What a designed minibinder needs to hold an Actinomycete mRNA interferase

The target is an mRNA interferase from Actinomycetes, and the binder is a minibinder of 70 residues.

Target sequence: MRRGEIHLADLGDPVGDEQALARPVLVLSAQPWLDSRPPVVAVVPITRTPGESPTHVEIEPGGSGLAATSYAKCEDLRAISPERLGRHFGIADDVVMTRIELITKRLLGLS

Starting design, the first parent: MSEEEDDGLSPLEQERRLYDLLAALLGESVAEEFRRQMRALREAGDDRGYRELRRRTREVIRRLFRQAAR

A model of the two together, with the target as the first chain:
Amino acid sequence: MRRGEIHLADLGDPVGDEQALARPVLVLSAQPWLDSRPPVVAVVPITRTPGESPTHVEIEPGGSGLAATSYAKCEDLRAISPERLGRHFGIADDVVMTRIELITKRLLGLS
Amino acid sequence: MSEEEDDGLSPLEQERRLYDLLAALLGESVAEEFRRQMRALREAGDDRGYRELRRRTREVIRRLFRQAAR
Repeated sequence: MRRGEIHLADLGDPVGDEQALARPVLVLSAQPWLDSRPPVVAVVPITRTPGESPTHVEIEPGGSGLAATSYAKCEDLRAISPERLGRHFGIADDVVMTRIELITKRLLGLS
Repeated sequence: MSEEEDDGLSPLEQERRLYDLLAALLGESVAEEFRRQMRALREAGDDRGYRELRRRTREVIRRLFRQAAR
């Protein structure tokens, strides 16, 4: 598993009245951590629904393996067991990863 | 040395542990920003800000591990 890969993931518990559905997620954790058989990995859920949130990062089809323009929802950053990661879609490019890092710093109060 | 020390670690040892966990979970870019902010707070003598950022960061990491355990 490589940092920036996009996988289908079981995100666990339902949210309110919404069904719990498997979602594409982007793997954010550092490569040395991923190589260590980690108990958890940090992921950013991906949606096809366009939003106006400044914390969303657009991901185009192509190397990502996504069928349509999609959006990484950085505000929904969470950790999951790597056992919940399934089908590999592809990998995000460096521009996407840099934008996610910037937004993550801001969401953590670091900038 | 004695505000909330989680494992008997000094403040700088606590900072190092949080840096390592941030780097592992969220990547080096996020961890380097944390290190920069902590250094700036120490150099400014902002002891309250330093302790608050350390506590907040520790809470974020603990929350992430609790989320994954469910």

No one has measured binding for any of these proteins; the structures and the outcomes alike are computed by a structure prediction model.

What happens if three contact positions on the binder change at once, with A24S + L25V in helix 1 and Q37M in helix 2? The design shows a large predicted loss, and the parent stays. In the parent, Ala24 pairs backbone to backbone with the target's Ala30 and touches its Trp33. Leu25 also rests on Trp33, and its backbone hydrogen-bonds to Ser29. The side chain of Gln37 hydrogen-bonds to the backbone of Leu110. The model no longer places the new design reliably, so its contacts can't be read. Methionine cannot replace glutamine's hydrogen bond, which may be part of the problem, but the three mutations aren't separated.

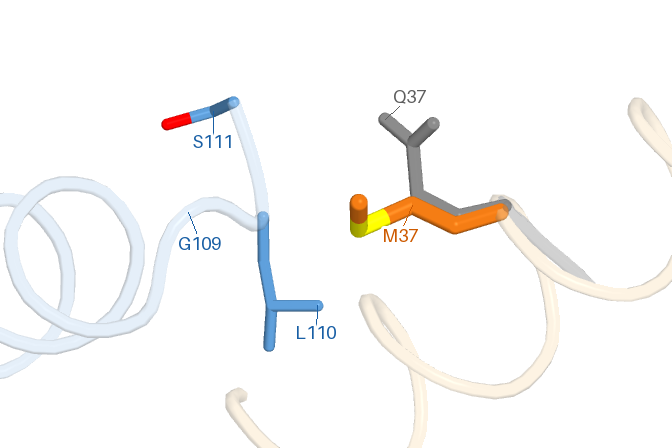
Q37M on binder helix 2, laid onto the parent's pose, with the old side chain in gray, the new one in orange and the target's Gly109, Leu110 and Ser111 in blue. Here and below, any dashes link polar atoms that lie close in one sampled model; the discussion ignores those that don't recur across predictions.

Now take three greasy side chains: how does the parent respond to L26M in helix 1, F34E in helix 2 and L64R in helix 3? Predicted binding is greatly reduced, and none of the three is kept. Leu26 sits against the target's Leu77, Phe34 against Leu110, and Leu64 against Arg78 and Ala79. Again the model finds no dependable position for the new design. A likely reason is charge: glutamate lands where a greasy contact was, and arginine arrives beside the target's own Arg78. How much each one matters is not shown.

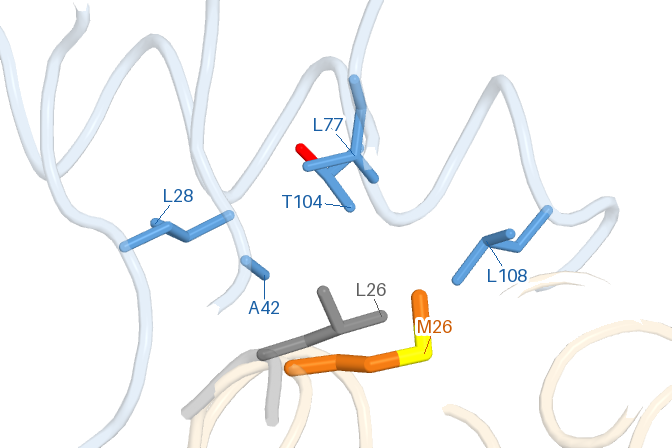
L26M on binder helix 1, laid onto the parent's pose, near the target's Leu28, Ala42, Leu77, Thr104 and Leu108.

Can a shorter acid in helix 2, E33D, work together with a ring in helix 3, R56H? The result is a predicted loss, so the parent is unchanged. Glu33 touches the target's Lys105 and Leu110, while Asp33 reaches only Lys105. His56 does better than the arginine before it, which merely grazes Leu108 and Gly109: its side chain hydrogen-bonds to the backbone of Leu108 and rests on that residue. Elsewhere, Ser29 of the binder lets go of the target's Glu101. Aspartate's shorter side chain probably accounts for the missing Leu110 contact, though not necessarily for the whole loss.

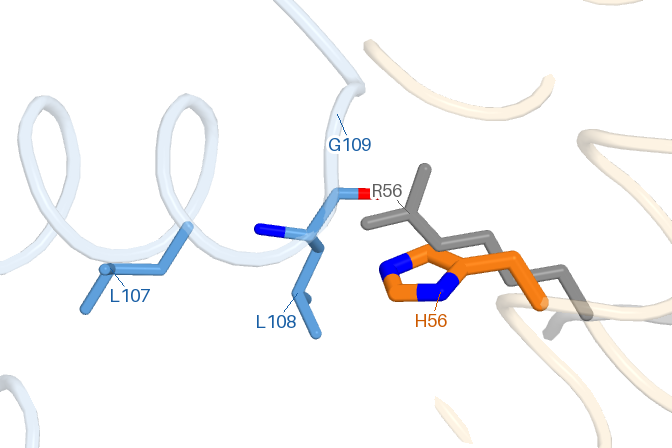
R56H on binder helix 3, beside the target's Leu107, Leu108 and Gly109.

What do S29A in helix 2 and L53M in helix 3 do to the parent? They bring a large predicted loss, and both are dropped. Ser29 touches the target's Glu101 and hydrogen-bonds to Lys105. Ala29 still touches Glu101, but the hydrogen bond is gone, as it must be, since alanine's side chain has no polar group. At the other site, Leu53 sits firmly on the target's Leu110, whereas Met53 only brushes Gly109 and Leu110. Both sites weaken together, so the loss can't be divided between them.

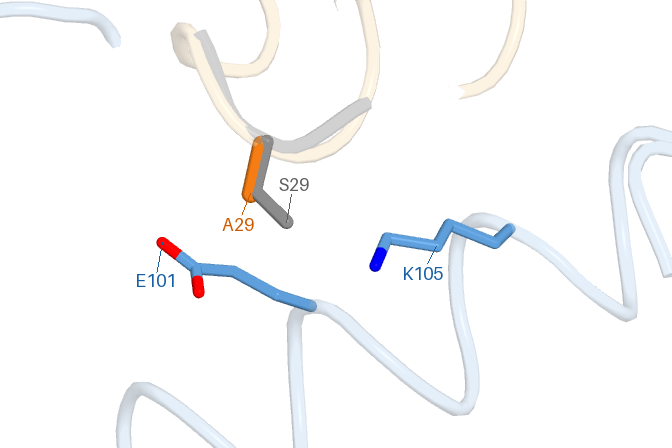
S29A on binder helix 2, facing the target's Glu101 and Lys105.

Would larger, ringed side chains serve at two more positions, with A23H in helix 1 and L64F in helix 3? Predicted binding is reduced, and the parent remains. Residue 23 hardly matters to the contacts: alanine and histidine alike just graze the target's Ala30. Phe64 keeps Ala79 but trades Arg78 for Leu77. Two hydrogen bonds appear, from the backbone of Leu26 to the target's Arg3 and from the side chain of Arg56 to the backbone of Gly109. Against that, Leu25 loses Trp33. This mix of gains and losses does not clearly explain the outcome.

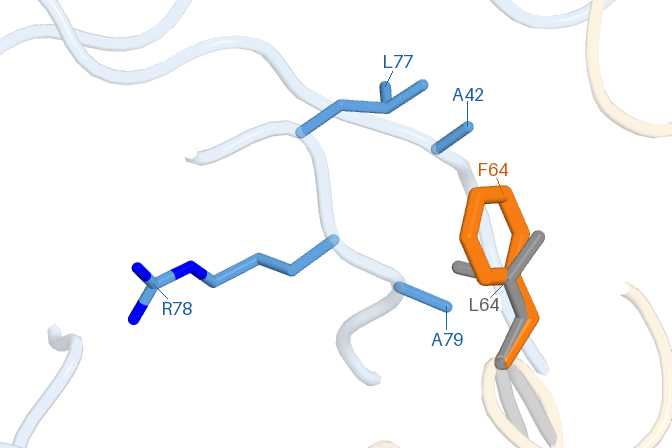
L64F on binder helix 3, among the target's Ala42, Leu77, Arg78 and Ala79.

Suppose two glutamines become arginines, Q37R in helix 2 and Q67R in helix 3: does the added positive charge help? The design comes out with a predicted loss, and neither mutation is carried forward. At position 37 the contacts look healthy. Arg37 still touches the target's Leu110, and its side chain now hydrogen-bonds to the backbone of Gly109 as well as Leu110. At position 67 the old contact with Arg78 disappears, perhaps because two positive charges repel. Ser29 also loses Glu101, Leu64 loses Ala79, and Ala68 loses Val40.

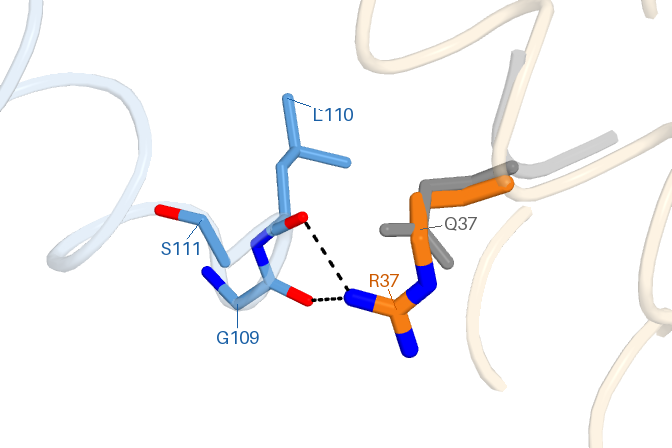
Q37R on binder helix 2, by the target's Gly109, Leu110 and Ser111.

What if a long charged side chain enters helix 1 through A24R while an acid enters helix 2 through F34D? There is a large predicted loss, and the parent stands. Ala24 is small and lies close to the target, pairing with the backbone of Ala30 and touching Trp33. Phe34 gives a greasy contact to Leu110. With both replaced, the model can't settle the binder with any confidence. Arginine may be too bulky for the first site, and aspartate too polar for the second, but the design doesn't tell them apart.

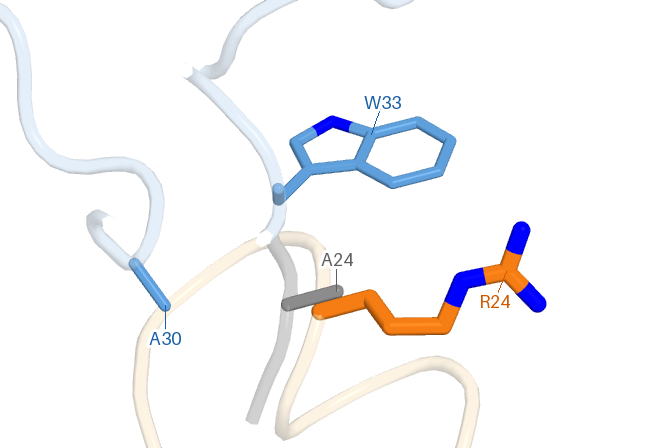
A24R on binder helix 1, laid onto the parent's pose, next to the target's Ala30 and Trp33.

And if position 24 gets smaller instead, with A24G in helix 1 alongside T57V in helix 3? This design has a predicted gain, and it becomes the new parent with both mutations. Gly24 keeps the backbone pairing with the target's Ala30 but, lacking a side chain, gives up the contact with Trp33. Residue 57 has no steady target contact before or after. Arg56 gains a side-chain hydrogen bond to the backbone of Leu108, while Ser29 loses its touch on Glu101. The contacts don't fully explain the gain, and the credit belongs to the pair.

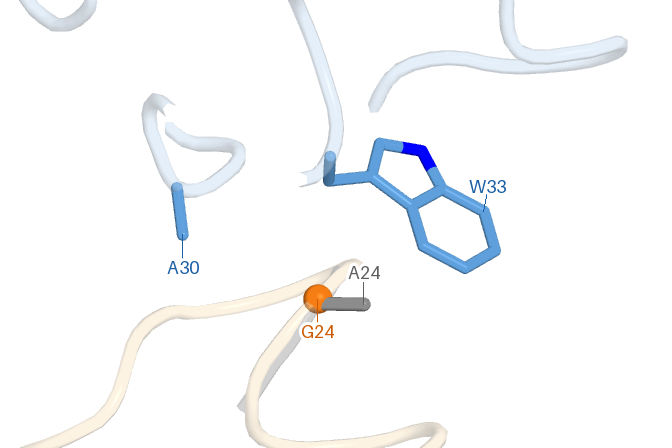
A24G on binder helix 1, near the target's Ala30 and Trp33.

From this new parent, what becomes of S10P in a loop, Q37R in helix 2 and Q67S in helix 3? Predicted binding is essentially unchanged, so the parent is kept. Residue 10 has no steady contact either way. Arg37 still rests on the target's Leu110 but does without the hydrogen bond that Gln37 makes to its backbone. In this parent Gln67 touches Arg78 and hydrogen-bonds to the backbone of Ala79; Ser67, being shorter, only skims both. Leu64 exchanges Ala79 for Leu77, and Ala68 loses Ile80. Why these losses cost so little is not clear from the contacts.

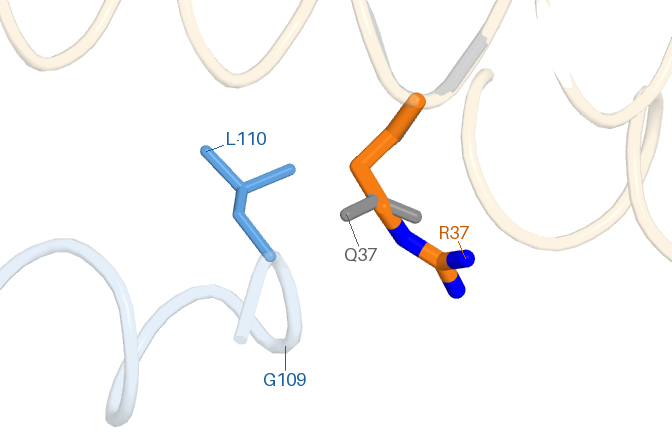
Q37R on binder helix 2, by the target's Gly109 and Leu110.

Can S29D in helix 2 and L64M in helix 3 strengthen the contacts they inherit? The answer is a predicted loss, and the parent holds its place. Asp29 forms a salt bridge with the target's Lys105, where serine has a hydrogen bond, but it also sits close to Glu101, another negative charge. That repulsion may offset the salt bridge. Met64 touches more than leucine does, reaching Ala42 and Leu77 besides Arg78 and Ala79, and its backbone pairs with that of Ala79. Leu22 and Val57 gain Leu108, and Val30 moves from Thr104 to Lys105. Arg56 loses its hydrogen bond to the backbone of Leu108, and Ala68 loses Val40. More contacts, then, do not guarantee a better prediction.

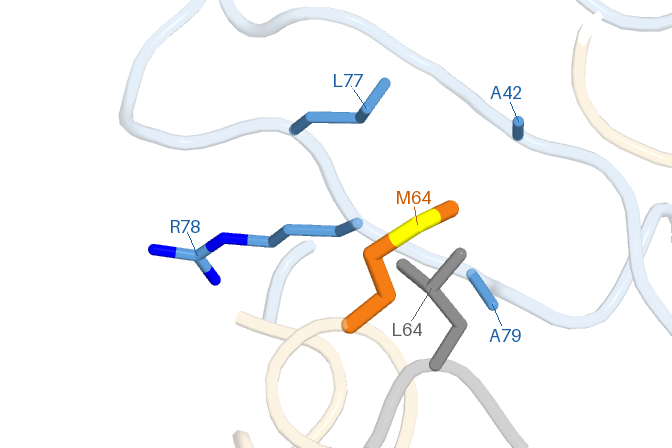
L64M on binder helix 3, among the target's Ala42, Leu77, Arg78 and Ala79.

How does the interface take two greasy residues turning polar, L21Q in helix 1 and V30T in helix 2? It takes them with a predicted loss, and neither is adopted. Leu21 only grazes the target's Trp33, and Gln21 has no steady contact at all. Val30 rests on Thr104, while Thr30 shifts to Lys105. At the binder's far end, the backbone of Arg70 also loses its hydrogen bond to Arg84. Giving up greasy surface is a plausible cause, though the two sites change together.

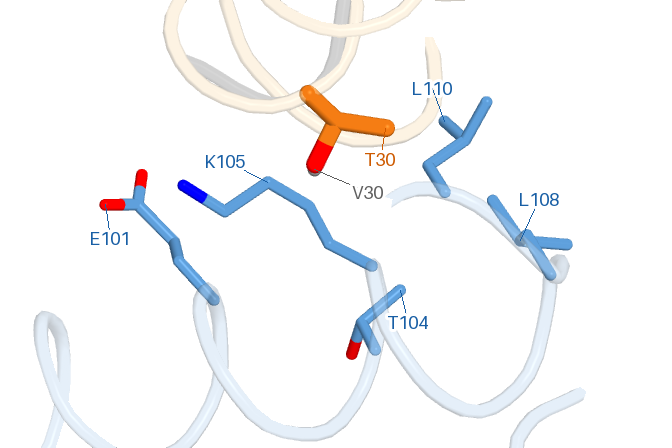
V30T on binder helix 2, by the target's Glu101, Thr104, Lys105, Leu108 and Leu110.

What about the helix 1 surface near the target's Trp33, if it receives L21Y + L25E? Predicted binding falls by a large margin, and the parent is untouched. Leu21 brushes Trp33; Leu25 rests fully on it and hydrogen-bonds through its backbone to Ser29. The model offers no trustworthy pose for the new design. A negative charge is a poor substitute for a greasy side chain against tryptophan, so L25E is a natural suspect, but L21Y is not cleared.

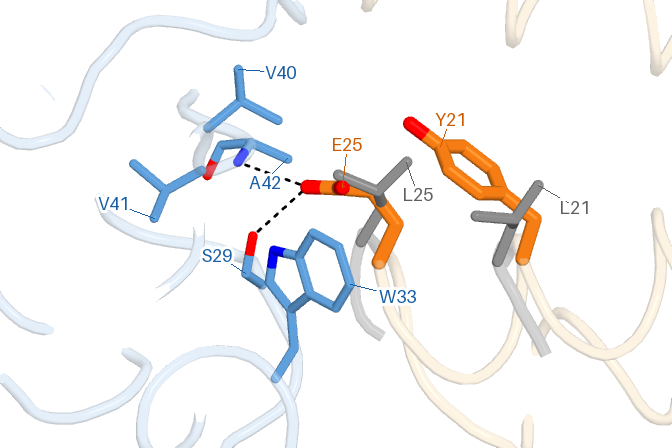
L21Y + L25E on binder helix 1, near the target's Ser29, Trp33, Val40, Val41 and Ala42.

Where does Q37R lead when it comes with Y19A in helix 1 and D47V in helix 3? It leads to a predicted gain, and all three mutations pass into the new parent. Arg37 does just what Gln37 does, touching the target's Leu110 and hydrogen-bonding through its side chain to that residue's backbone. Residues 19 and 47 have no steady target contact before or after. The contacts therefore don't show where the gain comes from. Q37R has appeared in designs with other companions and other outcomes, so it can't be credited alone.

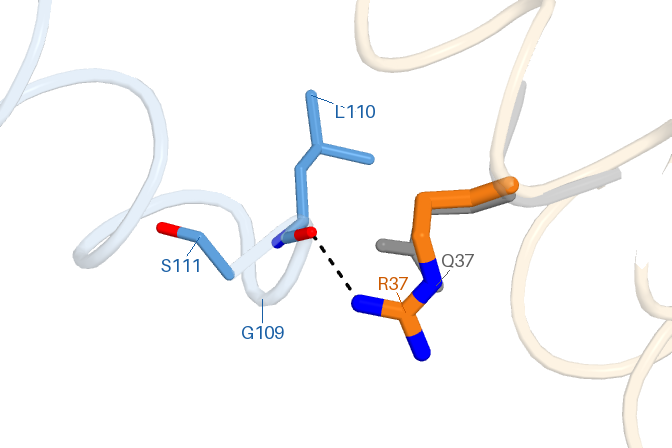
Q37R on binder helix 2, beside the target's Gly109, Leu110 and Ser111.

Does E33D fare differently in the new parent, now joined by R56Q in helix 3? It does not: there is a predicted loss, and the parent stays. Asp33 forms a salt bridge with the target's Lys105, yet once more it misses Leu110, which Glu33 touches. Arg56 skims Leu108 and Gly109, and Gln56 has no steady contact. Val30 also lets go of Thr104. Aspartate's shorter reach again seems a fair explanation for the lost Leu110 contact, with the change at 56 as a possible contributor.

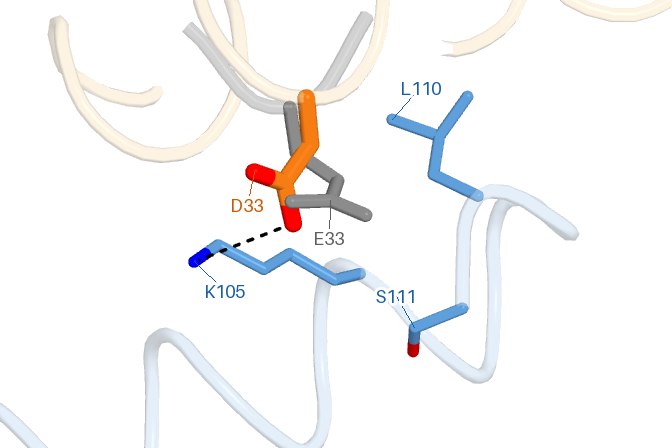
E33D on binder helix 2, facing the target's Lys105, Leu110 and Ser111.

How much can the shape of a greasy side chain matter, if helix 1 takes L25V + L26M? Enough for a predicted loss, it seems, and the parent is retained. Yet the contacts read the same. Val25 still rests on the target's Trp33 and keeps its backbone hydrogen bond to Ser29, and Met26 still sits on Leu77. These contacts don't explain the result. A poorer fit from the altered size and shape is possible, but nothing here shows it directly.

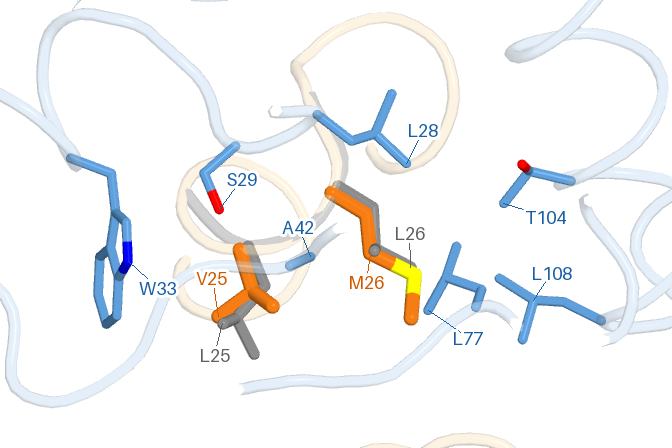
L25V + L26M on binder helix 1, among the target's Leu28, Ser29, Trp33, Ala42, Leu77, Thr104 and Leu108.

Can arginine stand in for leucine next to the target's Leu110, through L53R in helix 3, while L22V trims helix 1? Predicted binding is about the same, and the parent is not replaced. Arg53 still touches Leu110, adds Gly109, and hydrogen-bonds through its side chain to the backbone of Leu108 and Gly109. Val22 loses the faint contact that Leu22 has with Leu108. Val30 gains Lys105 and Val57 gains Leu108, but Arg37 loses its hydrogen bond to the backbone of Leu110, and Val60 loses Leu108. The new hydrogen bonds may simply balance what goes missing.

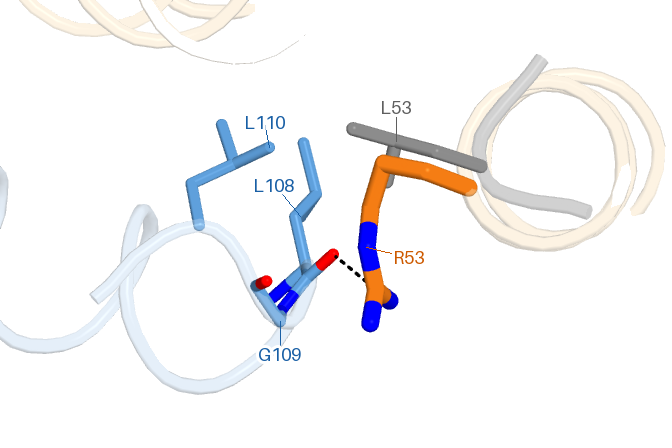
L53R on binder helix 3, by the target's Leu108, Gly109 and Leu110.

What if two small residues grow into valines, G24V in helix 1 and A68V in helix 3? The design suffers a large predicted loss, and the parent remains. Val24 keeps the backbone pairing with the target's Ala30 and even touches Trp33. But Leu25 loses Trp33, and Val68 holds only Ala79 where Ala68 also touches Val40 and Ile80. Val30 swaps Thr104 for Lys105, Val57 gains Leu108, and Leu64 trades its side-chain contact with Ala79 for a backbone pairing. Crowding from the larger side chains is a reasonable inference, at one site or both.

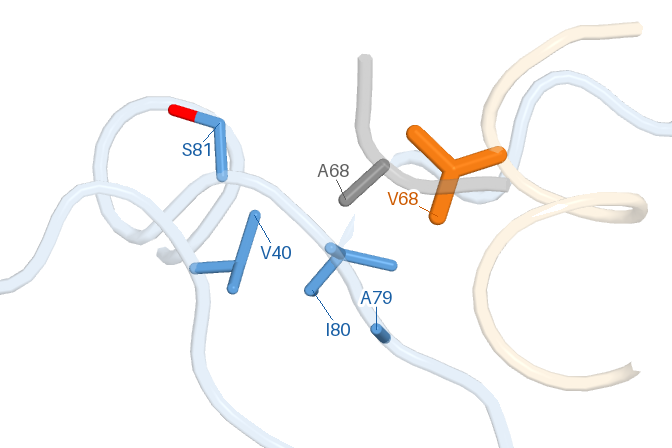
A68V on binder helix 3, near the target's Val40, Ala79, Ile80 and Ser81.

Finally, does the end of helix 3 tolerate other greasy side chains, in L64V + F65L? Predicted binding is unchanged, near enough, and the parent keeps its own residues. Val64 touches the target's Leu77 along with Arg78 and Ala79, and its backbone pairs with that of Ala79. Leu65 merely grazes Val40 and Ala79, where Phe65 rests squarely on Val40. Leu25 gains Ala42, while Ala68 loses Val40 and Ile80. Gains at one residue may offset losses at its neighbors.

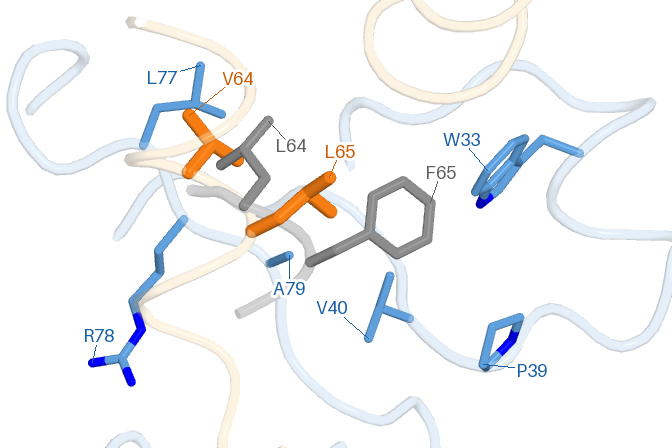
L64V + F65L on binder helix 3, among the target's Trp33, Pro39, Val40, Leu77, Arg78 and Ala79.

The best design is thus the last parent, which carries Y19A + A24G + Q37R + D47V + T57V and has a predicted gain over the starting design.

Final design: MSEEEDDGLSPLEQERRLADLLAGLLGESVAEEFRRRMRALREAGDVRGYRELRRRVREVIRRLFRQAAR

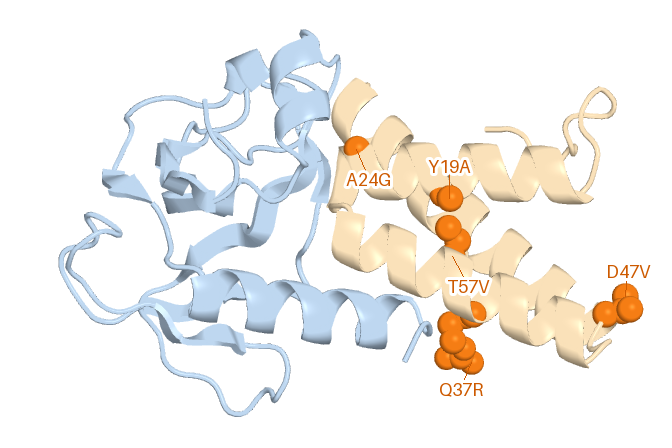
The whole final complex, with the target in pale blue, the binder in pale orange, and the side chains that differ from the starting design as orange spheres.

What, then, does this target want from a binder? In helix 1, the predictions favor a very small residue at 24, where the backbone pairs with the target's Ala30. Glycine is in the best design, while serine, arginine and valine all appear in designs with large predicted losses, always with other mutations. Leucines at 25 and 26 suit Trp33 and Leu77, and glutamate at 25 looks especially risky.

In helix 2, serine at 29 can hydrogen-bond to Lys105; neither alanine nor aspartate does well there in company. Glutamate at 33 reaches both Lys105 and Leu110, and aspartate falls short both times. Position 34 calls for a greasy side chain against Leu110, and both designs that put an acid there fail badly in the predictions. At 37, glutamine or arginine can hydrogen-bond to the backbone of Leu110, though arginine's result varies with its companions.

In helix 3, leucine at 53 works, and arginine is tolerated beside L22V. Position 64 favors a modest greasy residue, leucine or perhaps valine, and position 68 favors alanine. Position 67 meets Arg78, so another positive charge there is best avoided. The predictions also warn against judging by contacts alone: both gains come in groups of mutations, several at residues that never steadily touch the target.